Nanobody mutants against an ABM domain-containing protein

The target, an ABM domain-containing protein: MNNIYVTMAVLKAKEGKREKLLEELLKLIDPTRSEDGCLEYILFENKTENNTFYMREAFKDLNAFKMHGATTHFKNFAVQIDELMSEPIQLIELAQVSH

The starting nanobody: EVQLVESGGGLVQPGGSLRLSCAASGFTLDDYAMAWYRQAPGKGRELVAGILPFGYTKYADSVKGRFTISRDNAKNTLYLQMNSLRPEDTAVYYCAAASSSVNFEVSSFDYWGQGTLVTVSS

Predicted structure:
């Protein structure tokens, strides 16, 4: 079994910050997909709950995920979280149950 | 089994510094979401600082710029460096760990230490 590290990150914008949060999340897409070890990085917005975004993420292993957190592009996003988001990043680790 | 053991609490004067340690056993600390919570008499537990496996950190507004969360993987130990302490920082401080879903709500944390008392005398 591969040690593929799969998460769903939940990102909730503050009132009035949806567009800015979306803009900053979109900036992460291409740089993150270019990381060695990134397998999947896809942004979704909840259709019925305004200001809630989901990042579906897969990395080849937990170390690759930790290295993602150390990248310049993630750090540039992370310093804005208190301004843009109503809650900290919620991280939900997932296990694949279908093959 | 997972265990968390806090140390480093004590009596300190306002403006002083203290470093709390949380020794983890039964798991690799760097793989978990970790947090420091505190509870003052008559109050609920509140987040002081948290750190996710990929290095994202979160601080309560009341401690930003004064407190720093960090970890030492070689010692499997979480730290809280507390500078410029104030009487309102007086509380029991708890180390906590979550193995899966984390949103820094107290209910998201599966494992807790016994707590260490910090008293900042006026």
């Amino acid at each position: 079994m591969n040690n593929i590290y799969v998460t769903m990150a939940v990102l909730k914008a503050k009132e009035g910050k949806r567009e800015k949060l979306l803009e900053e999340l979109l900036k992460l897409i291409d740089p993150t997909r270019s990381e060695d070890g990134c397998l999947e990085y896809i942004l979704f917005e909840n259709k019925t709950e305004n200001n809630t975004f989901y990042m579906r993420e897969a990395f080849k292993d937990l170390n690759a995920f930790k290295m993602h957190g150390a990248t310049t592009h993630f750090k540039n996003f992370a310093v804005q979280i208190d301004e843009l988001m109503s809650e900290p990043i919620q991280l939900i680790e997932l296990a694949q149950v279908s093959h | 089994e997972v265990q968390l053991v806090e140390s480093g609490g004590g009596l300190v004067q306002p403006g002083g510094s203290l470093r709390l340690s949380c020794a983890a056993s039964g798991f690799t600390l760097d793989d978990y979401a970790m947090a420091w919570y505190r509870q003052a008499p008559g109050k609920g537990r509140e987040l002081v600082a948290g750190i996710l496996p990929f290095g994202y950190t979160k601080y309560a507004d009341s401690v930003k710029g004064r407190f720093t969360i960090s970890r030492d993987n070689a010692k499997n130990t979480l730290y809280l460096q507390m500078n410029s302490l104030r009487p309102e920082d007086t509380a029991v401080y708890y180390c906590a760990a979550a193995s899966s879903s984390v949103n820094f709500e107290v209910s998201s944390f599966d494992y807790w230490g016994q707590g260490t008392l910090v008293t900042v005398s006026s």

The site spans the target's helical residues L62, F65, K66, G69, F74, I81 and D82, loop residues P88 and I89, and the strand from Q90 to E93. In the binder, D30 and D31 of CDR1 form salt bridges with K66, F54 and Y56 of CDR2 cover mostly hydrophobic surface, and CDR3 follows the loop and strand.

Each chain is numbered sequentially, and all mutations are in the binder. Every structure and outcome here is computed, not measured.

1. What happens with Y to H at position 56, S to D at 100 and F to P at 104? Prediction: This mutant is a far poorer predicted binder than the start, with no reliable pose. It replaces the rings that meet the target's I81, P88 and I89, which may cost hydrophobic contact, but no single mutation can be blamed.

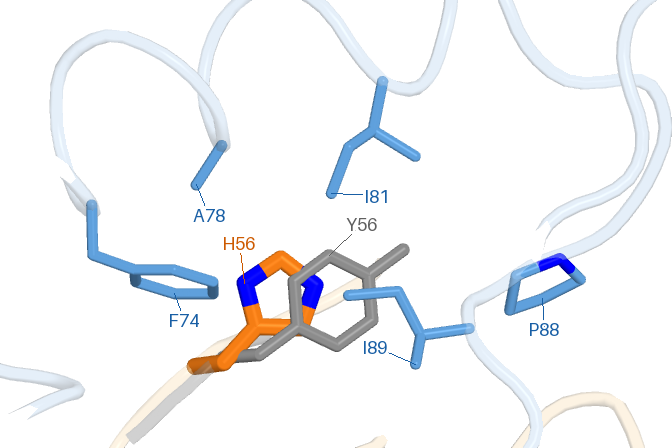
Y to H at 56, overlaid on the earlier pose, with the old side chain gray, the new orange, and target F74, I81, P88 and I89 blue. These views use one predicted model apiece and draw its polar contacts as dashes; the discussion ignores those that don't recur across predictions.

2. What about P to I at position 53, F to N at 54 and F to W at 104? Prediction: Predicted affinity falls far below the start's, and no dependable pose emerges. F54 had rested against the target's F65, G69, F74 and L91, a nonpolar patch that probably suits small, polar asparagine badly.

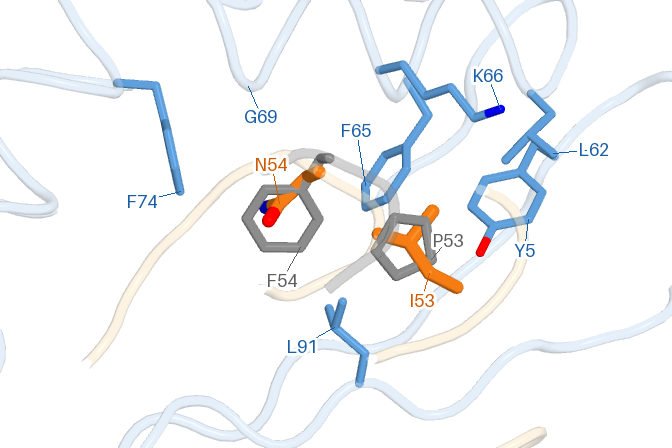
F to N at 54 and P to I at 53, with target L62, F65, K66 and F74.

3. What does F to W at position 104 do alone? Prediction: It is predicted to be very harmful to the starting design. F104 had touched the target's P88, but the mutant cannot be placed with confidence, so contacts do not explain the loss.

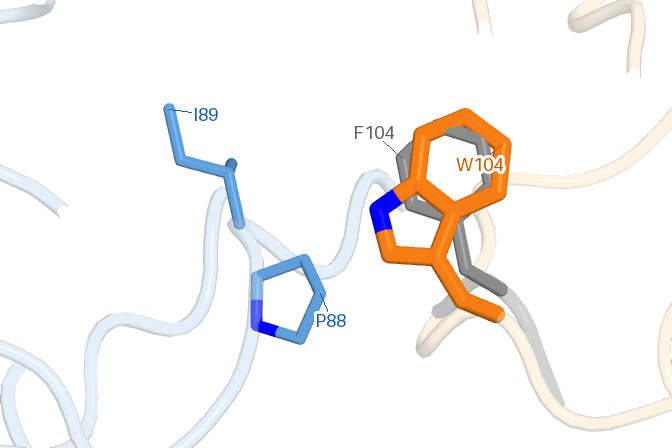
F to W at 104, overlaid on the earlier pose beside target P88 and I89.

4. How do D to H at position 31, F to W at 54 and V to Q at 102 fare? Prediction: The mutant comes out far behind the start, without a credible pose. Histidine gives up the charge that paired with the target's K66, and tryptophan may crowd the F65 patch. V102 bonded to the target's L91 through its backbone, so glutamine's effect is unclear.

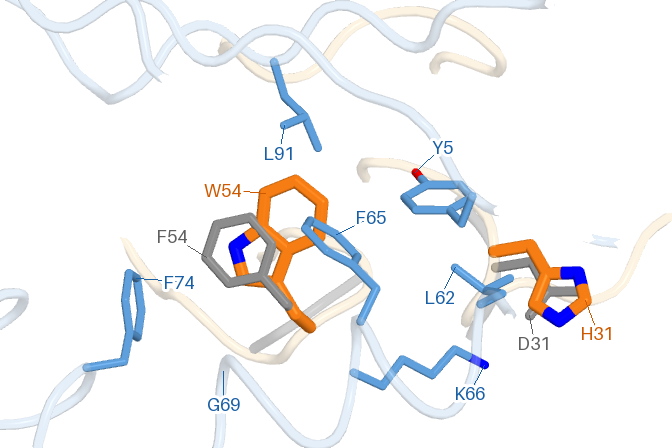
F to W at 54 and D to H at 31, overlaid on the earlier pose near target L62, F65, K66 and F74.

5. And P to Y at position 53? Prediction: Predicted affinity drops steeply, and the start remains the best design so far. Proline only grazed the target's K66. A large ring may not fit here, though there is no trustworthy pose to check.

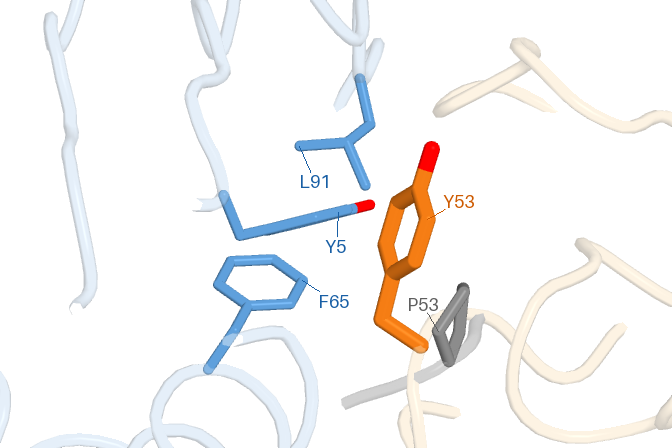
P to Y at 53, overlaid on the earlier pose near target Y5, F65 and L91.

6. What follows from P to I at position 53, K to Y at 58 and F to W at 104? Prediction: This is a far better predicted binder, and all three mutations carry forward. I53 settles against the target's L62 and K66. Y58 keeps the contact with P88 but gives up lysine's salt bridge to D82, while W104 stays on P88 and adds a hydrogen bond to the I89 backbone. The binder's Y56 and S101 gain hydrogen bonds to the target's backbone too, and its L52 reaches I89. Since W104 alone was predicted to be harmful, its effect seems to depend on the accompanying mutations.

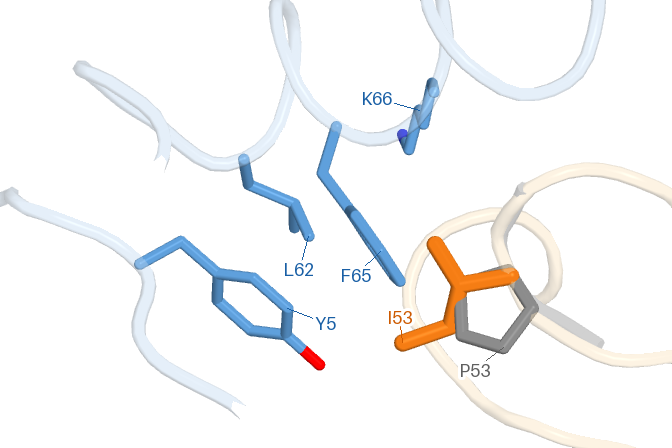
P to I at 53, with target Y5, L62, F65 and K66.

7. How does I to W at position 53 compare? Prediction: It comes out far behind the best design so far. Tryptophan retains the target's L62 and K66 and reaches L91, but the binder's L52, F54 and Y56 lose touch with I89, L91 and F74, respectively. Its bulk probably displaces the rest of CDR2.

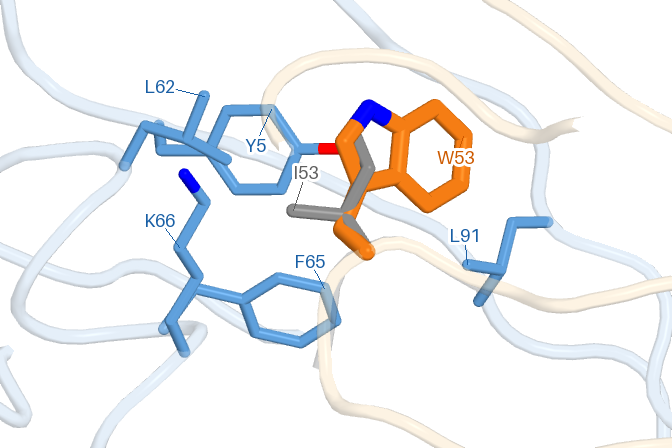
I to W at 53, with target L62, F65, K66 and L91.

8. What does W to Y at position 104 do? Prediction: Predicted affinity falls, so W104 stays. Tyrosine touches the target's P88 and I89 and preserves the hydrogen bond. The cost may lie elsewhere, as the binder's L52 parts from I89 and its F54 from L91.

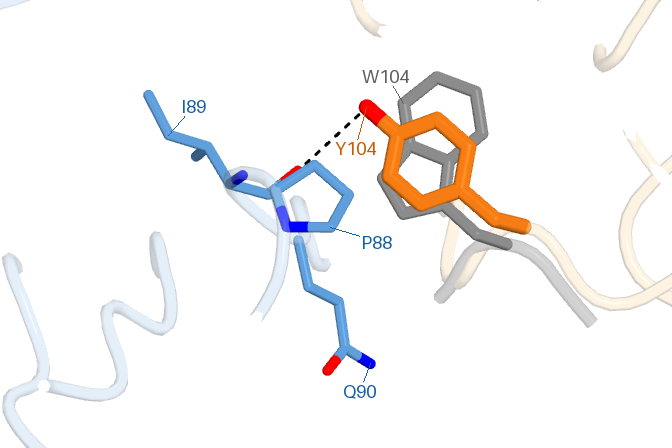
W to Y at 104, with target P88, I89 and Q90.

9. What about Y to D at position 56, S to K at 100 and V to L at 102? Prediction: Together they are predicted to be very harmful, leaving no convincing pose. Y56 had covered the target's F74, I81, P88 and I89, while S100 touched E93 and V102 bonded to L91. Burying aspartate's charge in the hydrophobic patch is a plausible cause, though it is not tested alone.

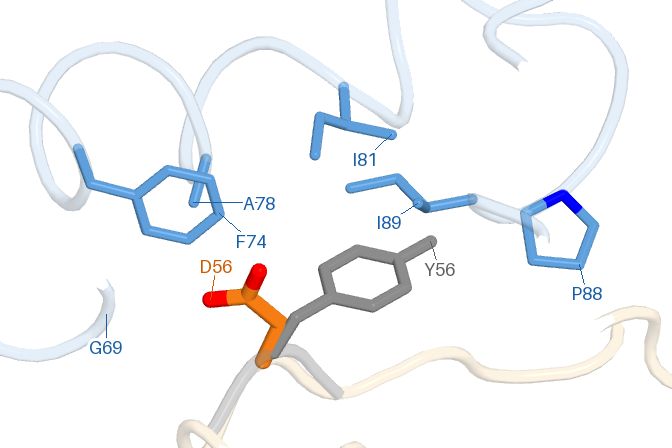
Y to D at 56, overlaid on the earlier pose near target F74, I81, P88 and I89.

10. How does F to Y at position 54 fare? Prediction: Predicted affinity rises, and this mutant becomes the best design so far. The ring keeps the target's F65, G69 and F74 and trades L91 for H68. Its hydroxyl may suit that more polar edge, apparently outweighing the loss of the hydrogen bond from the binder's Y56 to I89.

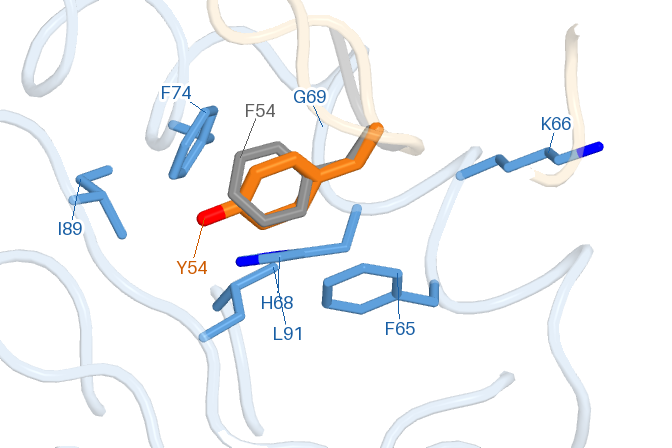
F to Y at 54, with target F65, H68, G69 and F74.

11. What happens with Y to W at position 56? Prediction: Predicted affinity is about unchanged, and Y56 is kept. Tryptophan holds the target's F74, P88 and I89 and exchanges I81 for A78, suggesting that either large ring serves. The salt bridge from the binder's K64 to D82 and the contact of its S100 with E93 disappear at no evident net cost.

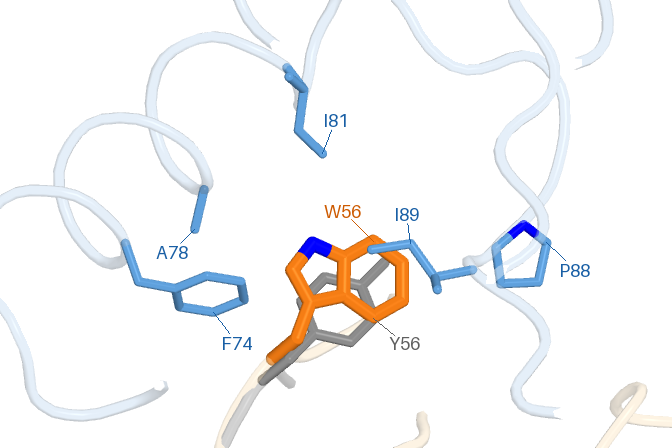
Y to W at 56, with target F74, A78, I81, P88 and I89.

12. And I to L at position 53? Prediction: The mutant is a poorer predicted binder and is set aside. Isoleucine now spans the target's L62, F65 and K66, whereas leucine meets only F65. The two are the same size, so where the side chain branches seems to matter.

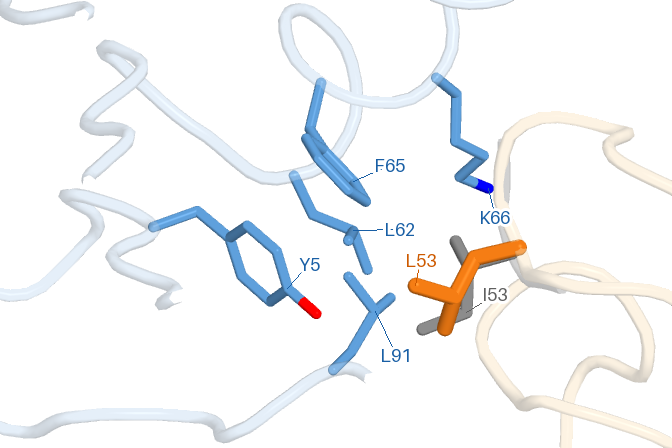
I to L at 53, with target L62, F65 and K66.

13. What does Y to I at position 58 do? Prediction: It comes out behind the best design so far. Both side chains touch the target's P88, so the contacts offer no explanation, although a flat ring may lie better against proline.

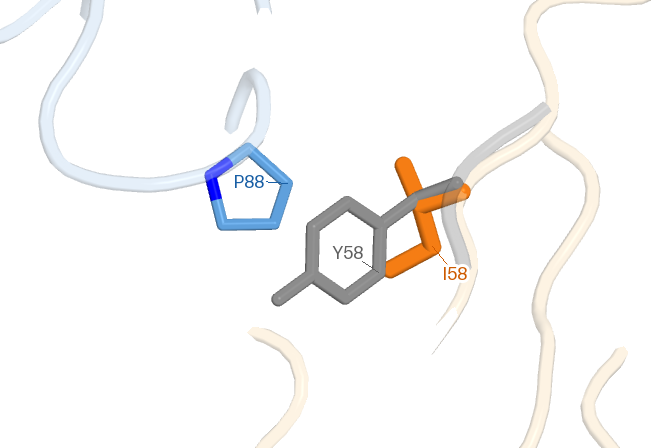
Y to I at 58, with target P88.

14. How does S to N at position 101 compare? Prediction: The mutation is predicted to be harmful, and serine stays. Asparagine keeps both the contact with the target's I92 and the hydrogen bond to the E93 backbone. However, the binder's I53 loses L62 and its S100 loses E93, perhaps because the larger side chain shifts the fit.

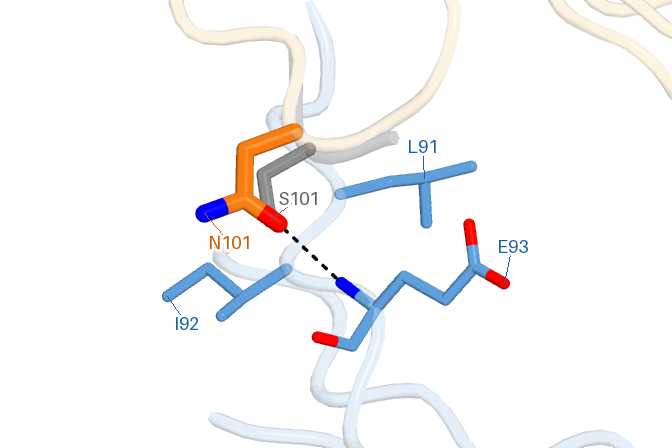
S to N at 101, with target L91, I92 and E93.

15. What follows from D to E at position 31, Y to S at 54 and S to H at 101? Prediction: Predicted affinity falls sharply, and none is kept. E31 still touches the target's L62 but forms no salt bridge with K66. S54 retains only F65, and H101 stays on I92 without the hydrogen bond to E93. Any of these losses could contribute.

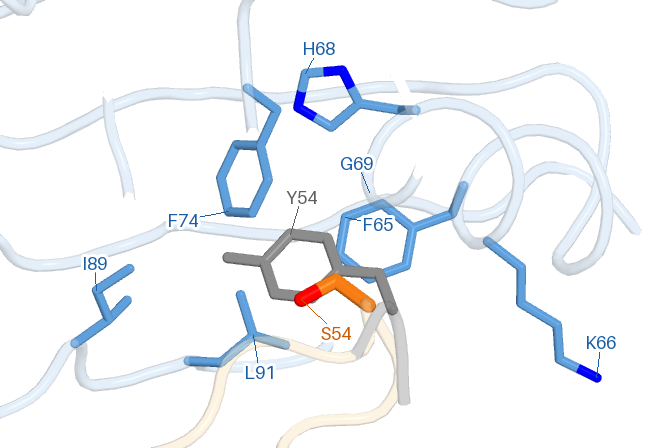
Y to S at 54, with target F65, H68, G69 and F74.

16. What about D to M at position 30? Prediction: This is a far poorer predicted binder than the best design so far. Aspartate formed a salt bridge with the target's K66, which uncharged methionine hardly reaches. The binder's I53 also loses F65, and its S100 loses E93, so the charge pair probably helps anchor the interface.

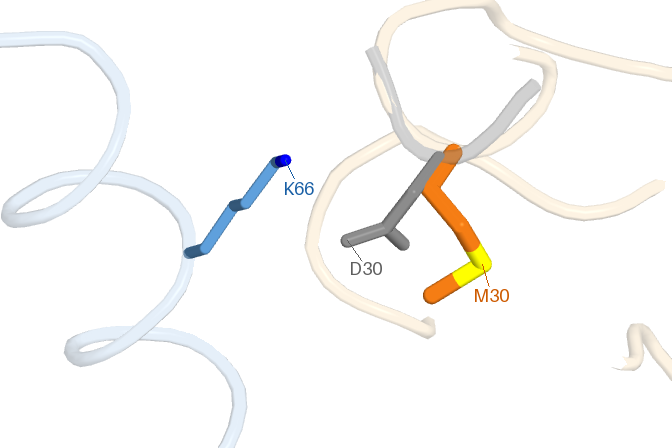
D to M at 30, with target K66.

The best design overall is mutant 10, a far better predicted binder than the start, with a confidently modelled interface. It carries I53, Y58 and W104 from mutant 6, plus Y54.

Its sequence: EVQLVESGGGLVQPGGSLRLSCAASGFTLDDYAMAWYRQAPGKGRELVAGILIYGYTYYADSVKGRFTISRDNAKNTLYLQMNSLRPEDTAVYYCAAASSSVNWEVSSFDYWGQGTLVTVSS

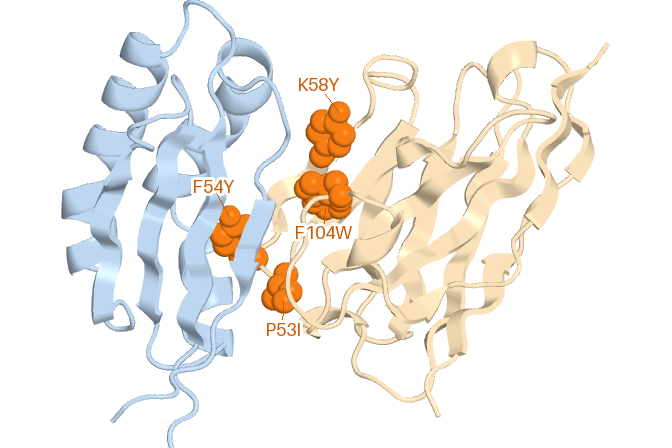
The final complex, with the target pale blue, the binder pale orange and side chains that differ from the start as orange spheres.

Against this target, the predictions favor a hydrophobic CDR2 of particular shape: isoleucine at 53 against the target's L62, F65 and K66, tyrosine at 54 against F65, H68, G69 and F74, tyrosine or tryptophan at 56, and tyrosine at 58 on P88. In CDR1 they favor aspartate at 30, and probably at 31, paired with the target's K66. In CDR3 they favor a small serine at 101, backbone pairing of 102 with the target's L91, and tryptophan at 104 when I53 and Y58 accompany it. They disfavor large rings or leucine at 53, isoleucine at 58, asparagine at 101 and loss of the charge at 30. Smaller polar or charged residues at 54 and 56 also look unfavorable, though that evidence comes only from combined mutations.